# Substitutions in an antibody Fv designed against a hemerythrin domain protein

The target is a hemerythrin HHE cation binding domain protein from Chrysiogenaceae.

Target sequence: MALIQELIHDHKELFCLLDEVRQLGVGNETGRQKLMGAKKALLAHLEKEDRHLYPKLEQASRQDPRLGKIYSSFASEMDEISRFAVAFFEHPWEEKNRLDFARDFGKLYATLRQRISREESILYREFEKLST

Starting Fv, numbered sequentially along each chain: VH: DVQLQESGPSLVKPSQTLSLTCSVTGDSNKINLLSWIRKFPGNRLEYMGFVFLGDFTFYNPSLKSRISITRDTSKNQYYLDLNSVTTEDTATYYCANLPRGYWGQGTLVTVSA VL: DIVLTQSPATLSVTPGNSVSLSCRASQSAYRYLHWYQQKSHESPRLLIKYASTLVSGIPSRFSGSGSGTDFTLSINSVETEDFGMYFCQQSVGGPLTFGGGTKLEIK

Folding the sequences together gives this model.
Amino acid sequence: MALIQELIHDHKELFCLLDEVRQLGVGNETGRQKLMGAKKALLAHLEKEDRHLYPKLEQASRQDPRLGKIYSSFASEMDEISRFAVAFFEHPWEEKNRLDFARDFGKLYATLRQRISREESILYREFEKLST
Amino acid sequence: DVQLQESGPSLVKPSQTLSLTCSVTGDSNKINLLSWIRKFPGNRLEYMGFVFLGDFTFYNPSLKSRISITRDTSKNQYYLDLNSVTTEDTATYYCANLPRGYWGQGTLVTVSA
Amino acid sequence: DIVLTQSPATLSVTPGNSVSLSCRASQSAYRYLHWYQQKSHESPRLLIKYASTLVSGIPSRFSGSGSGTDFTLSINSVETEDFGMYFCQQSVGGPLTFGGGTKLEIK
């Protein structure tokens, strides 16, 4: 399966896990297990990008400064978002925190969706151009 | 470029609150995440926590109820408050955006009676 | 917390020789391990991110390798400006943590 198809599948899997967490809520073991699953899925996804996507974009950017700006900006932004996401997933959410959970979950969900839309429309398209 | 600069008192008495400011200057690059890190005598670095987009915070459990990190968007400033300090809180304090490699110059804070 | 153990604590080298610095993580950090240089009275300077990616503007004599729990920073043909402290830092989980550092000094 092509790398970009795998990365898009990872996005879909991550949102499936996040949707399950939203339905289950906080304060229960099943919801907490789904949170840890989402963390694992995110980190595995980022590892694929770091190992297979960004090195090729970096190689190509040596002759194309426009591409260098694109990949560098996307990488730094994702590091900030992943710091937020990991902190959210690891927070000891309980029933007493359900309002804070809903607020922070909504922020995380929106942040990831916006980022992933830009990855699929911009970053992944630039990568596909390298293989024609 | 983005520049980070810490400011605040260099001496704080035990049991008081240590309060520091991180001023962000430079052109147009947004940083979404601002962290505080401290370096103890003996070169040990400790990550204290972050604020993301001005409203989501993460605090190192070792500092838990003592730490607060906030942002004033209108001033492009971030704040660190550390309550109930002891001499063990003597360190050089840095604000940073670790993903982009931006660090302030650091400010030494001594906690002494 | 993920503990990062750096070795050796001090490394003496004659300029022109090559060195390797070790960082070991108590749990897998995958590739989320970064290397910093800190000279006296300066802020940390990011050298390597994601185990092996050289930061723009850092000399090519620096390189990083490893994944999981074992990581290495290599400096080929050490120059006099390279002396100072080196720290590793993980960004995979919990509070971020730093290694205890390796002091690189002139032999």

Every structure and binding effect described here is a computational prediction, not a measurement.

Trial 1. With the starting design as the parent, heavy-chain F56→K / light-chain L96→W sharply lowers predicted affinity. In the parent, heavy-chain F56 lies against target F84, A87, F88 and D104, and light-chain L96 meets target R83. The variant cannot be placed reliably on the target. Lysine probably suits the largely nonpolar patch poorly, but the bulky tryptophan may also be responsible.

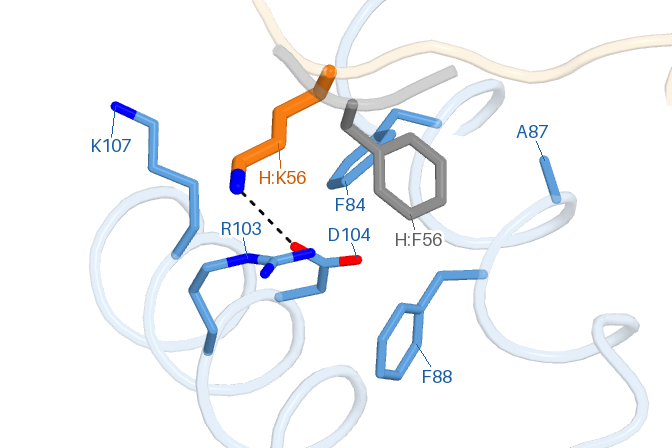
Heavy-chain F56→K beside target F84, A87, F88 and D104, with the old side chain gray, the new one orange and target residues blue. Dashes in these pictures mark polar contacts in a single prediction; the text counts only contacts that most of the models share.

Trial 2. For heavy-chain D55→H, the direction of predicted binding is steeply downward. The aspartate forms a salt bridge with target K107, whereas histidine only rests against it. Contact with target R83 also passes from light-chain L96 to heavy-chain P99. A mostly neutral histidine probably complements this basic site less well than an acid does.

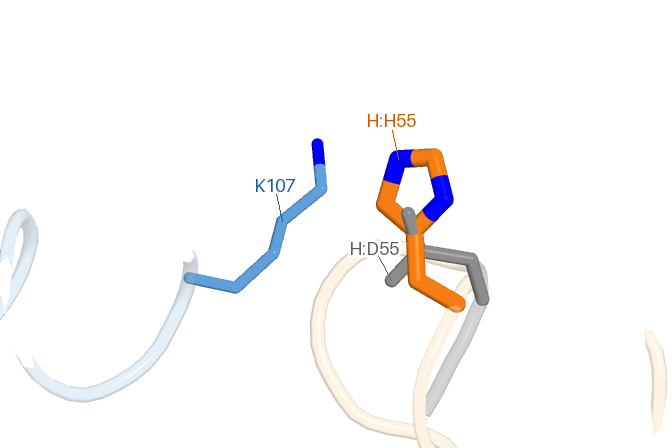
Heavy-chain D55→H beside target K107.

Trial 3. Heavy-chain F50→Q is predicted to leave the binder about as potent as the parent, which is retained. The ring touches target R83, F84 and A87, while glutamine keeps only R83 and hydrogen-bonds to it. Heavy-chain F52 picks up target R83 and A87, which may compensate. At target K107, a backbone hydrogen bond from heavy-chain G54 replaces the heavy-chain D55 salt bridge.

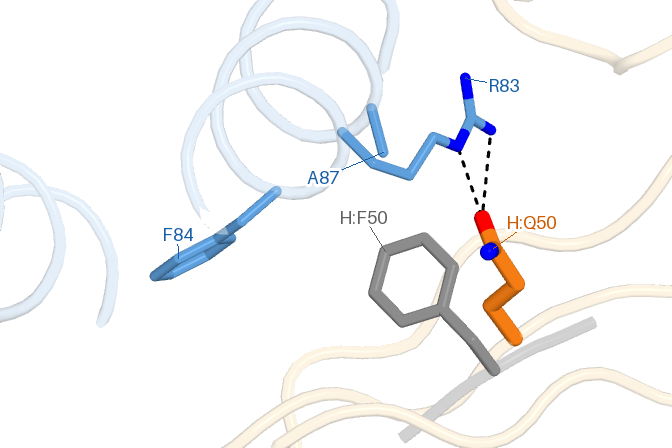
Heavy-chain F50→Q with target R83, F84 and A87.

Trial 4. Carrying heavy-chain N97→R / light-chain G93→T, the binder is expected to bind much like the parent, and neither substitution is kept. Arginine turns a hydrogen bond with target E80 into a salt bridge, but heavy-chain N32 loses its hydrogen bonds to that residue, so the effects may cancel. Threonine, like the glycine before it, only grazes the target.

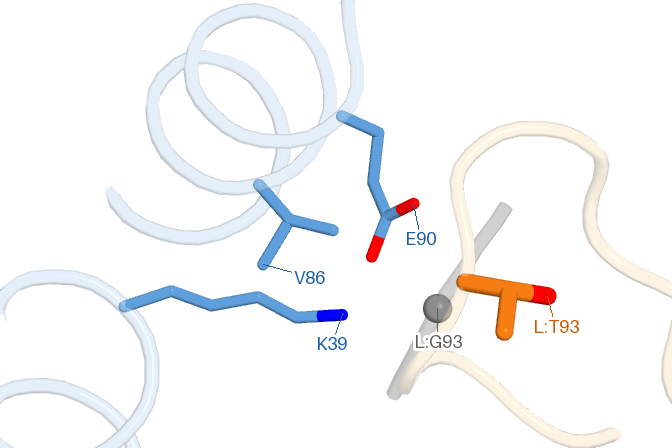
Light-chain G93→T near target K39, V86 and E90.

Trial 5. The binder bearing heavy-chain D55→R / light-chain Y32→W is modelled to engage the target far less tightly than the parent does. Arginine gives up the salt bridge to target K107 and brings its positive charge close to target R103. Tryptophan trades the tyrosine's hydrogen bonds to the backbone of target L43 and E47 for nonpolar contact with L43 and L46. The charge reversal is a plausible cause, given trial 2, although the tryptophan may contribute.

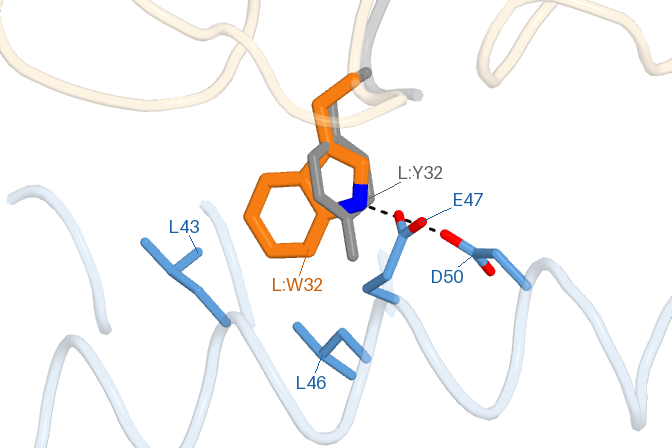
Light-chain Y32→W with target L43, L46, E47 and D50.

Trial 6. For the heavy-chain F52→E / heavy-chain P99→Y variant, computed affinity falls far below the parent's. Originally, the phenylalanine sits among target E80, I81, F84 and T111, and the proline lies against target D79 and E80. No dependable binding arrangement emerges for the variant. An acid near target E80 and a large ring in place of proline could each be disruptive.

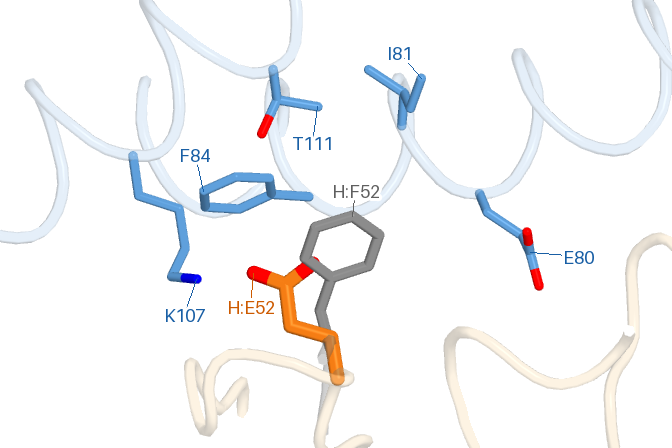
Heavy-chain F52→E, laid onto the parent's pose, with target E80, I81, F84, K107 and T111.

Trial 7. With the parent as the baseline, heavy-chain L33→F lowers predicted affinity. Phenylalanine still touches target E80 and R83, but this position loses its backbone hydrogen bond to E80, and neighbouring heavy-chain N32 loses its bonds there too. The larger ring may displace the loop. These losses are tolerated separately in trials 3 and 4, so their combination may be what matters.

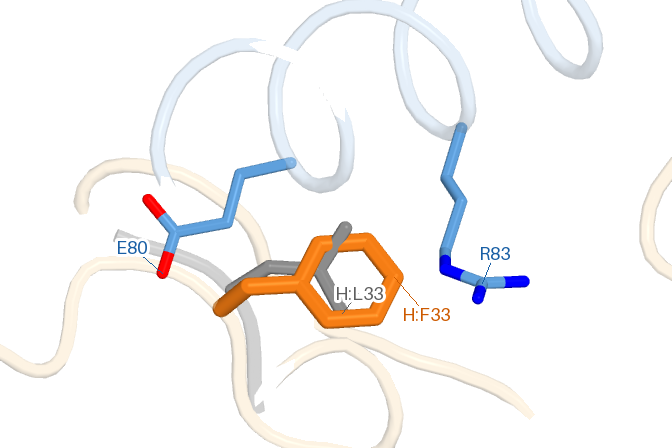
Heavy-chain L33→F beside target E80 and R83.

Trial 8. Heavy-chain P99→A / light-chain G93→S moves predicted binding upward, and the variant becomes the parent. Alanine rests on target S76 and D79, where proline met D79 and E80. Serine hydrogen-bonds to target E90, which glycine hardly reached. Elsewhere, light-chain R31 gains a salt bridge to target E47, while light-chain Y50 releases target D79. The added hydroxyl and a less constrained heavy-chain loop could both help, but neither substitution is tested alone.

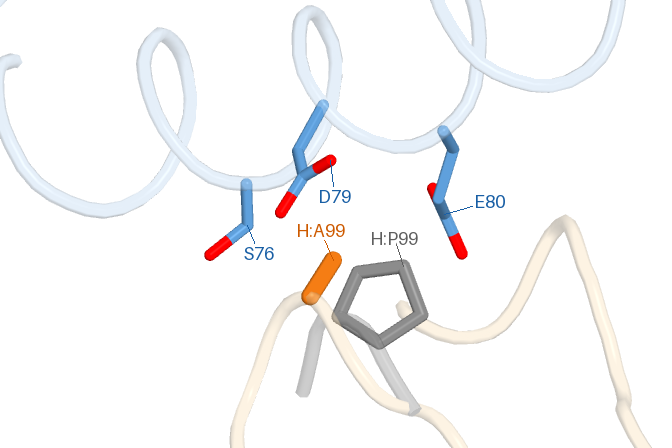
Heavy-chain P99→A with target S76, D79 and E80.

Trial 9. Heavy-chain D55→Y / heavy-chain F56→V is predicted to render the binder far less potent than the parent. Tyrosine touches target K107 without the aspartate's salt bridge. Valine reaches target F84 and K107, but not A87, F88 or D104, which the phenylalanine covered. Both the missing charge and the reduced nonpolar coverage are likely costs.

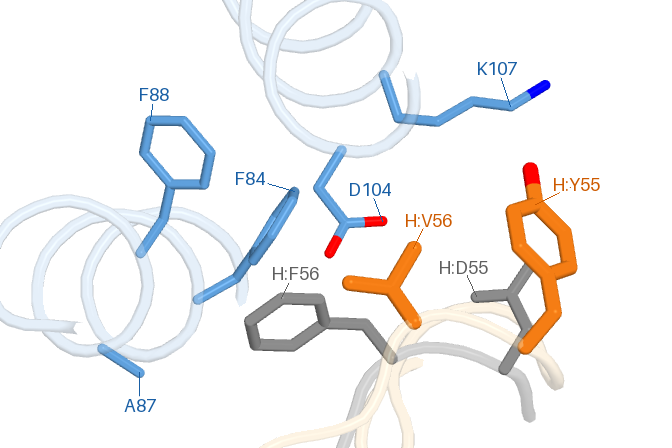
Heavy-chain D55→Y / heavy-chain F56→V with target F84, A87, F88, D104 and K107.

Trial 10. Carrying light-chain Y32→R, the binder is expected to bind better than the parent, and the substitution is carried forward. In the parent, tyrosine hydrogen-bonds to the backbone of target L43 and A44 and leans on L43 and E47. Arginine instead lies along target L46, forms salt bridges with D50 and D79, and hydrogen-bonds to S82. Light-chain Y50 regains its hydrogen bond to target D79, although light-chain R31 loses its salt bridge. A long, positive side chain appears to suit this pair of target acids better than an aromatic ring.

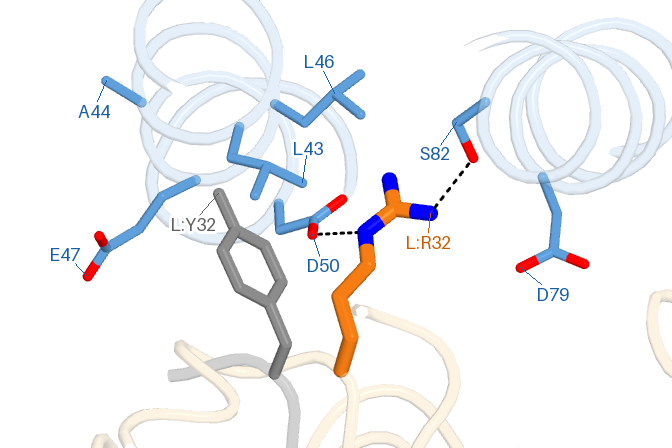
Light-chain Y32→R among target L43, L46, D50, D79 and S82.

Trial 11. The binder bearing heavy-chain G54→N / light-chain L96→F is modelled to engage the target more tightly than the parent, and replaces it. Asparagine settles against target K107, where glycine had no lasting contact. Phenylalanine keeps the leucine's contact with target R83 and extends to V86. Heavy-chain F56 also reaches target W93. Broader packing may explain the gain, though neither substitution can be credited alone. Heavy-chain D55 loses its salt bridge here, which suggests that its charge matters more than that particular pairing.

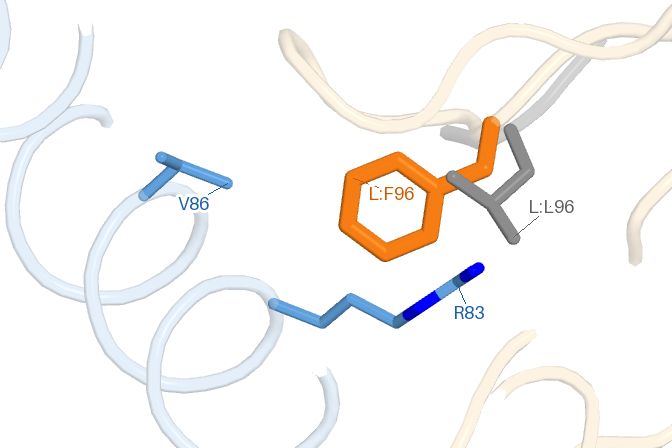
Light-chain L96→F beside target R83 and V86.

Trial 12. For the heavy-chain F52→I variant, computed affinity stays about level, and the parent is retained. In this parent the ring lies only against target F84, and isoleucine does the same, so another nonpolar side chain seems sufficient. Heavy-chain N54 gains a backbone hydrogen bond to target K107, while heavy-chain N32 loses some contact with target E80.

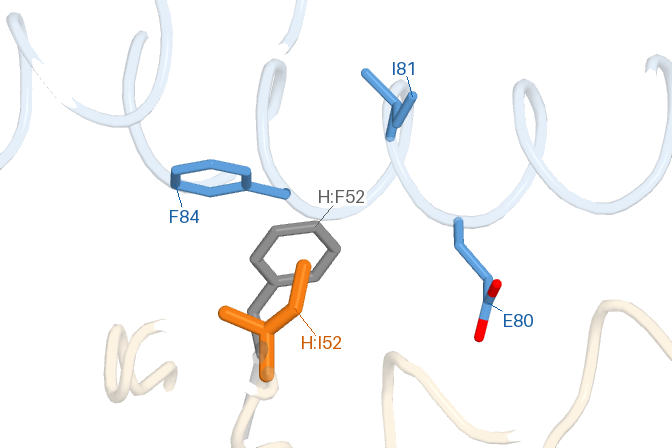
Heavy-chain F52→I with target E80, I81 and F84.

Trial 13. Light-chain K49→R keeps predicted affinity near the parent's baseline and is not adopted. Both side chains hydrogen-bond to target S76 from this framework position, as might be expected of two long, basic residues. Heavy-chain F56 loses contact with target W93 at no evident cost.

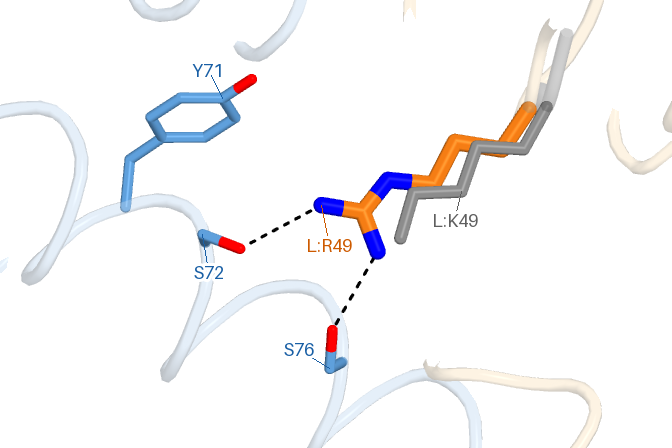
Light-chain K49→R near target Y71, S72 and S76.

Trial 14. Heavy-chain F56→Y / light-chain Y30→L moves predicted binding in no clear direction, so the parent stands. The new tyrosine preserves contact with target F84, A87, F88 and D104, loses W93, and hydrogen-bonds to the F88 backbone. Leucine keeps target L43 but gives up A44 and E47. Retaining a ring at heavy-chain position 56 probably preserves the important packing, although opposing effects of the two substitutions cannot be excluded.

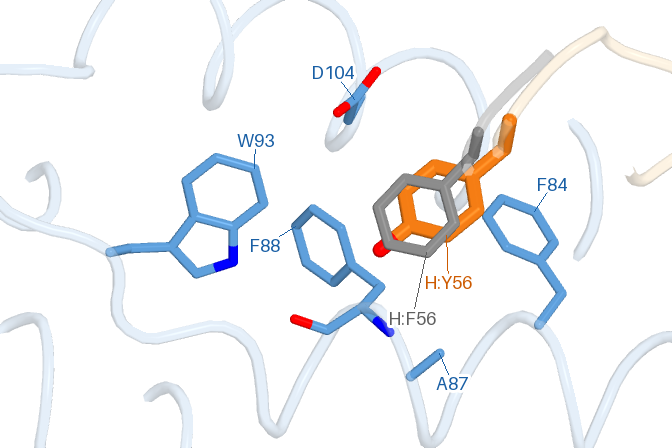
Heavy-chain F56→Y with target F84, A87, F88, W93 and D104.

Trial 15. Light-chain Y50→I is predicted to leave the binder about as potent as the parent and is not kept. Tyrosine touches target D50, Y54 and D79 and hydrogen-bonds to D79 and the A75 backbone, whereas isoleucine touches only D50. Heavy-chain L98 gains contact with target R83, and light-chain R32 regains its bond to target S82. The contacts do not fully explain why so much can be lost with so little effect.

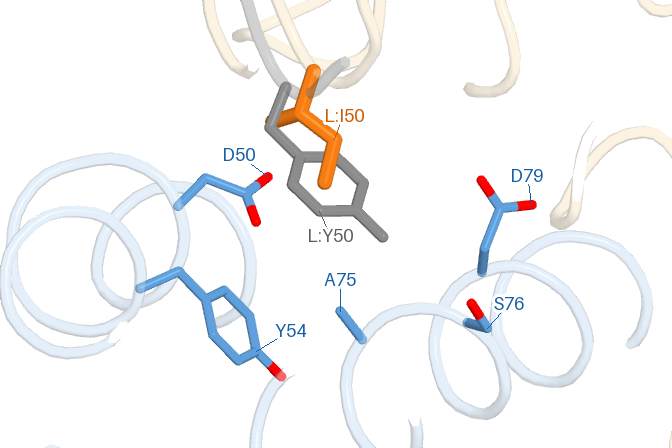
Light-chain Y50→I with target D50, Y54, A75, S76 and D79.

The best design overall comes from trial 11 and is predicted to bind far better than the starting Fv, with a confidently modelled interface. It carries heavy-chain G54→N / P99→A and light-chain Y32→R / G93→S / L96→F.

Final Fv: VH: DVQLQESGPSLVKPSQTLSLTCSVTGDSNKINLLSWIRKFPGNRLEYMGFVFLNDFTFYNPSLKSRISITRDTSKNQYYLDLNSVTTEDTATYYCANLARGYWGQGTLVTVSA VL: DIVLTQSPATLSVTPGNSVSLSCRASQSAYRRLHWYQQKSHESPRLLIKYASTLVSGIPSRFSGSGSGTDFTLSINSVETEDFGMYFCQQSVSGPFTFGGGTKLEIK

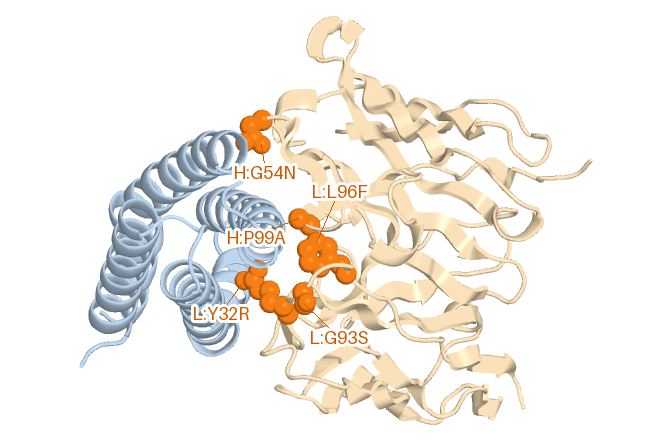
The final complex, with the target pale blue, the binder pale orange and side chains that differ from the start shown as orange spheres.

The predictions favor a binder that covers the target's nonpolar helical patch and complements the charges around it. Target F84, A87 and F88 are best served by an aromatic ring at heavy-chain position 56. Target D50 and D79 favor arginine at light-chain position 32, and the basic region around target R103 and K107 favors aspartate at heavy-chain position 55. Target E80 is held by hydrogen bonds from heavy-chain N32, L33 and N97 and a salt bridge from heavy-chain R100. Two further gains are supported only as pairs: a small heavy-chain A99 with a hydrogen-bonding light-chain S93, and a polar heavy-chain N54 with an aromatic light-chain F96.

Heavy-chain positions 50 and 52 and light-chain positions 49 and 50 tolerate some change. The predictions disfavor removing the acid at heavy-chain position 55 or enlarging heavy-chain L33 to phenylalanine. On the less direct evidence of paired substitutions, they also disfavor lysine or valine at heavy-chain position 56, glutamate at heavy-chain 52, tyrosine at heavy-chain 99 and tryptophan at light-chain 96.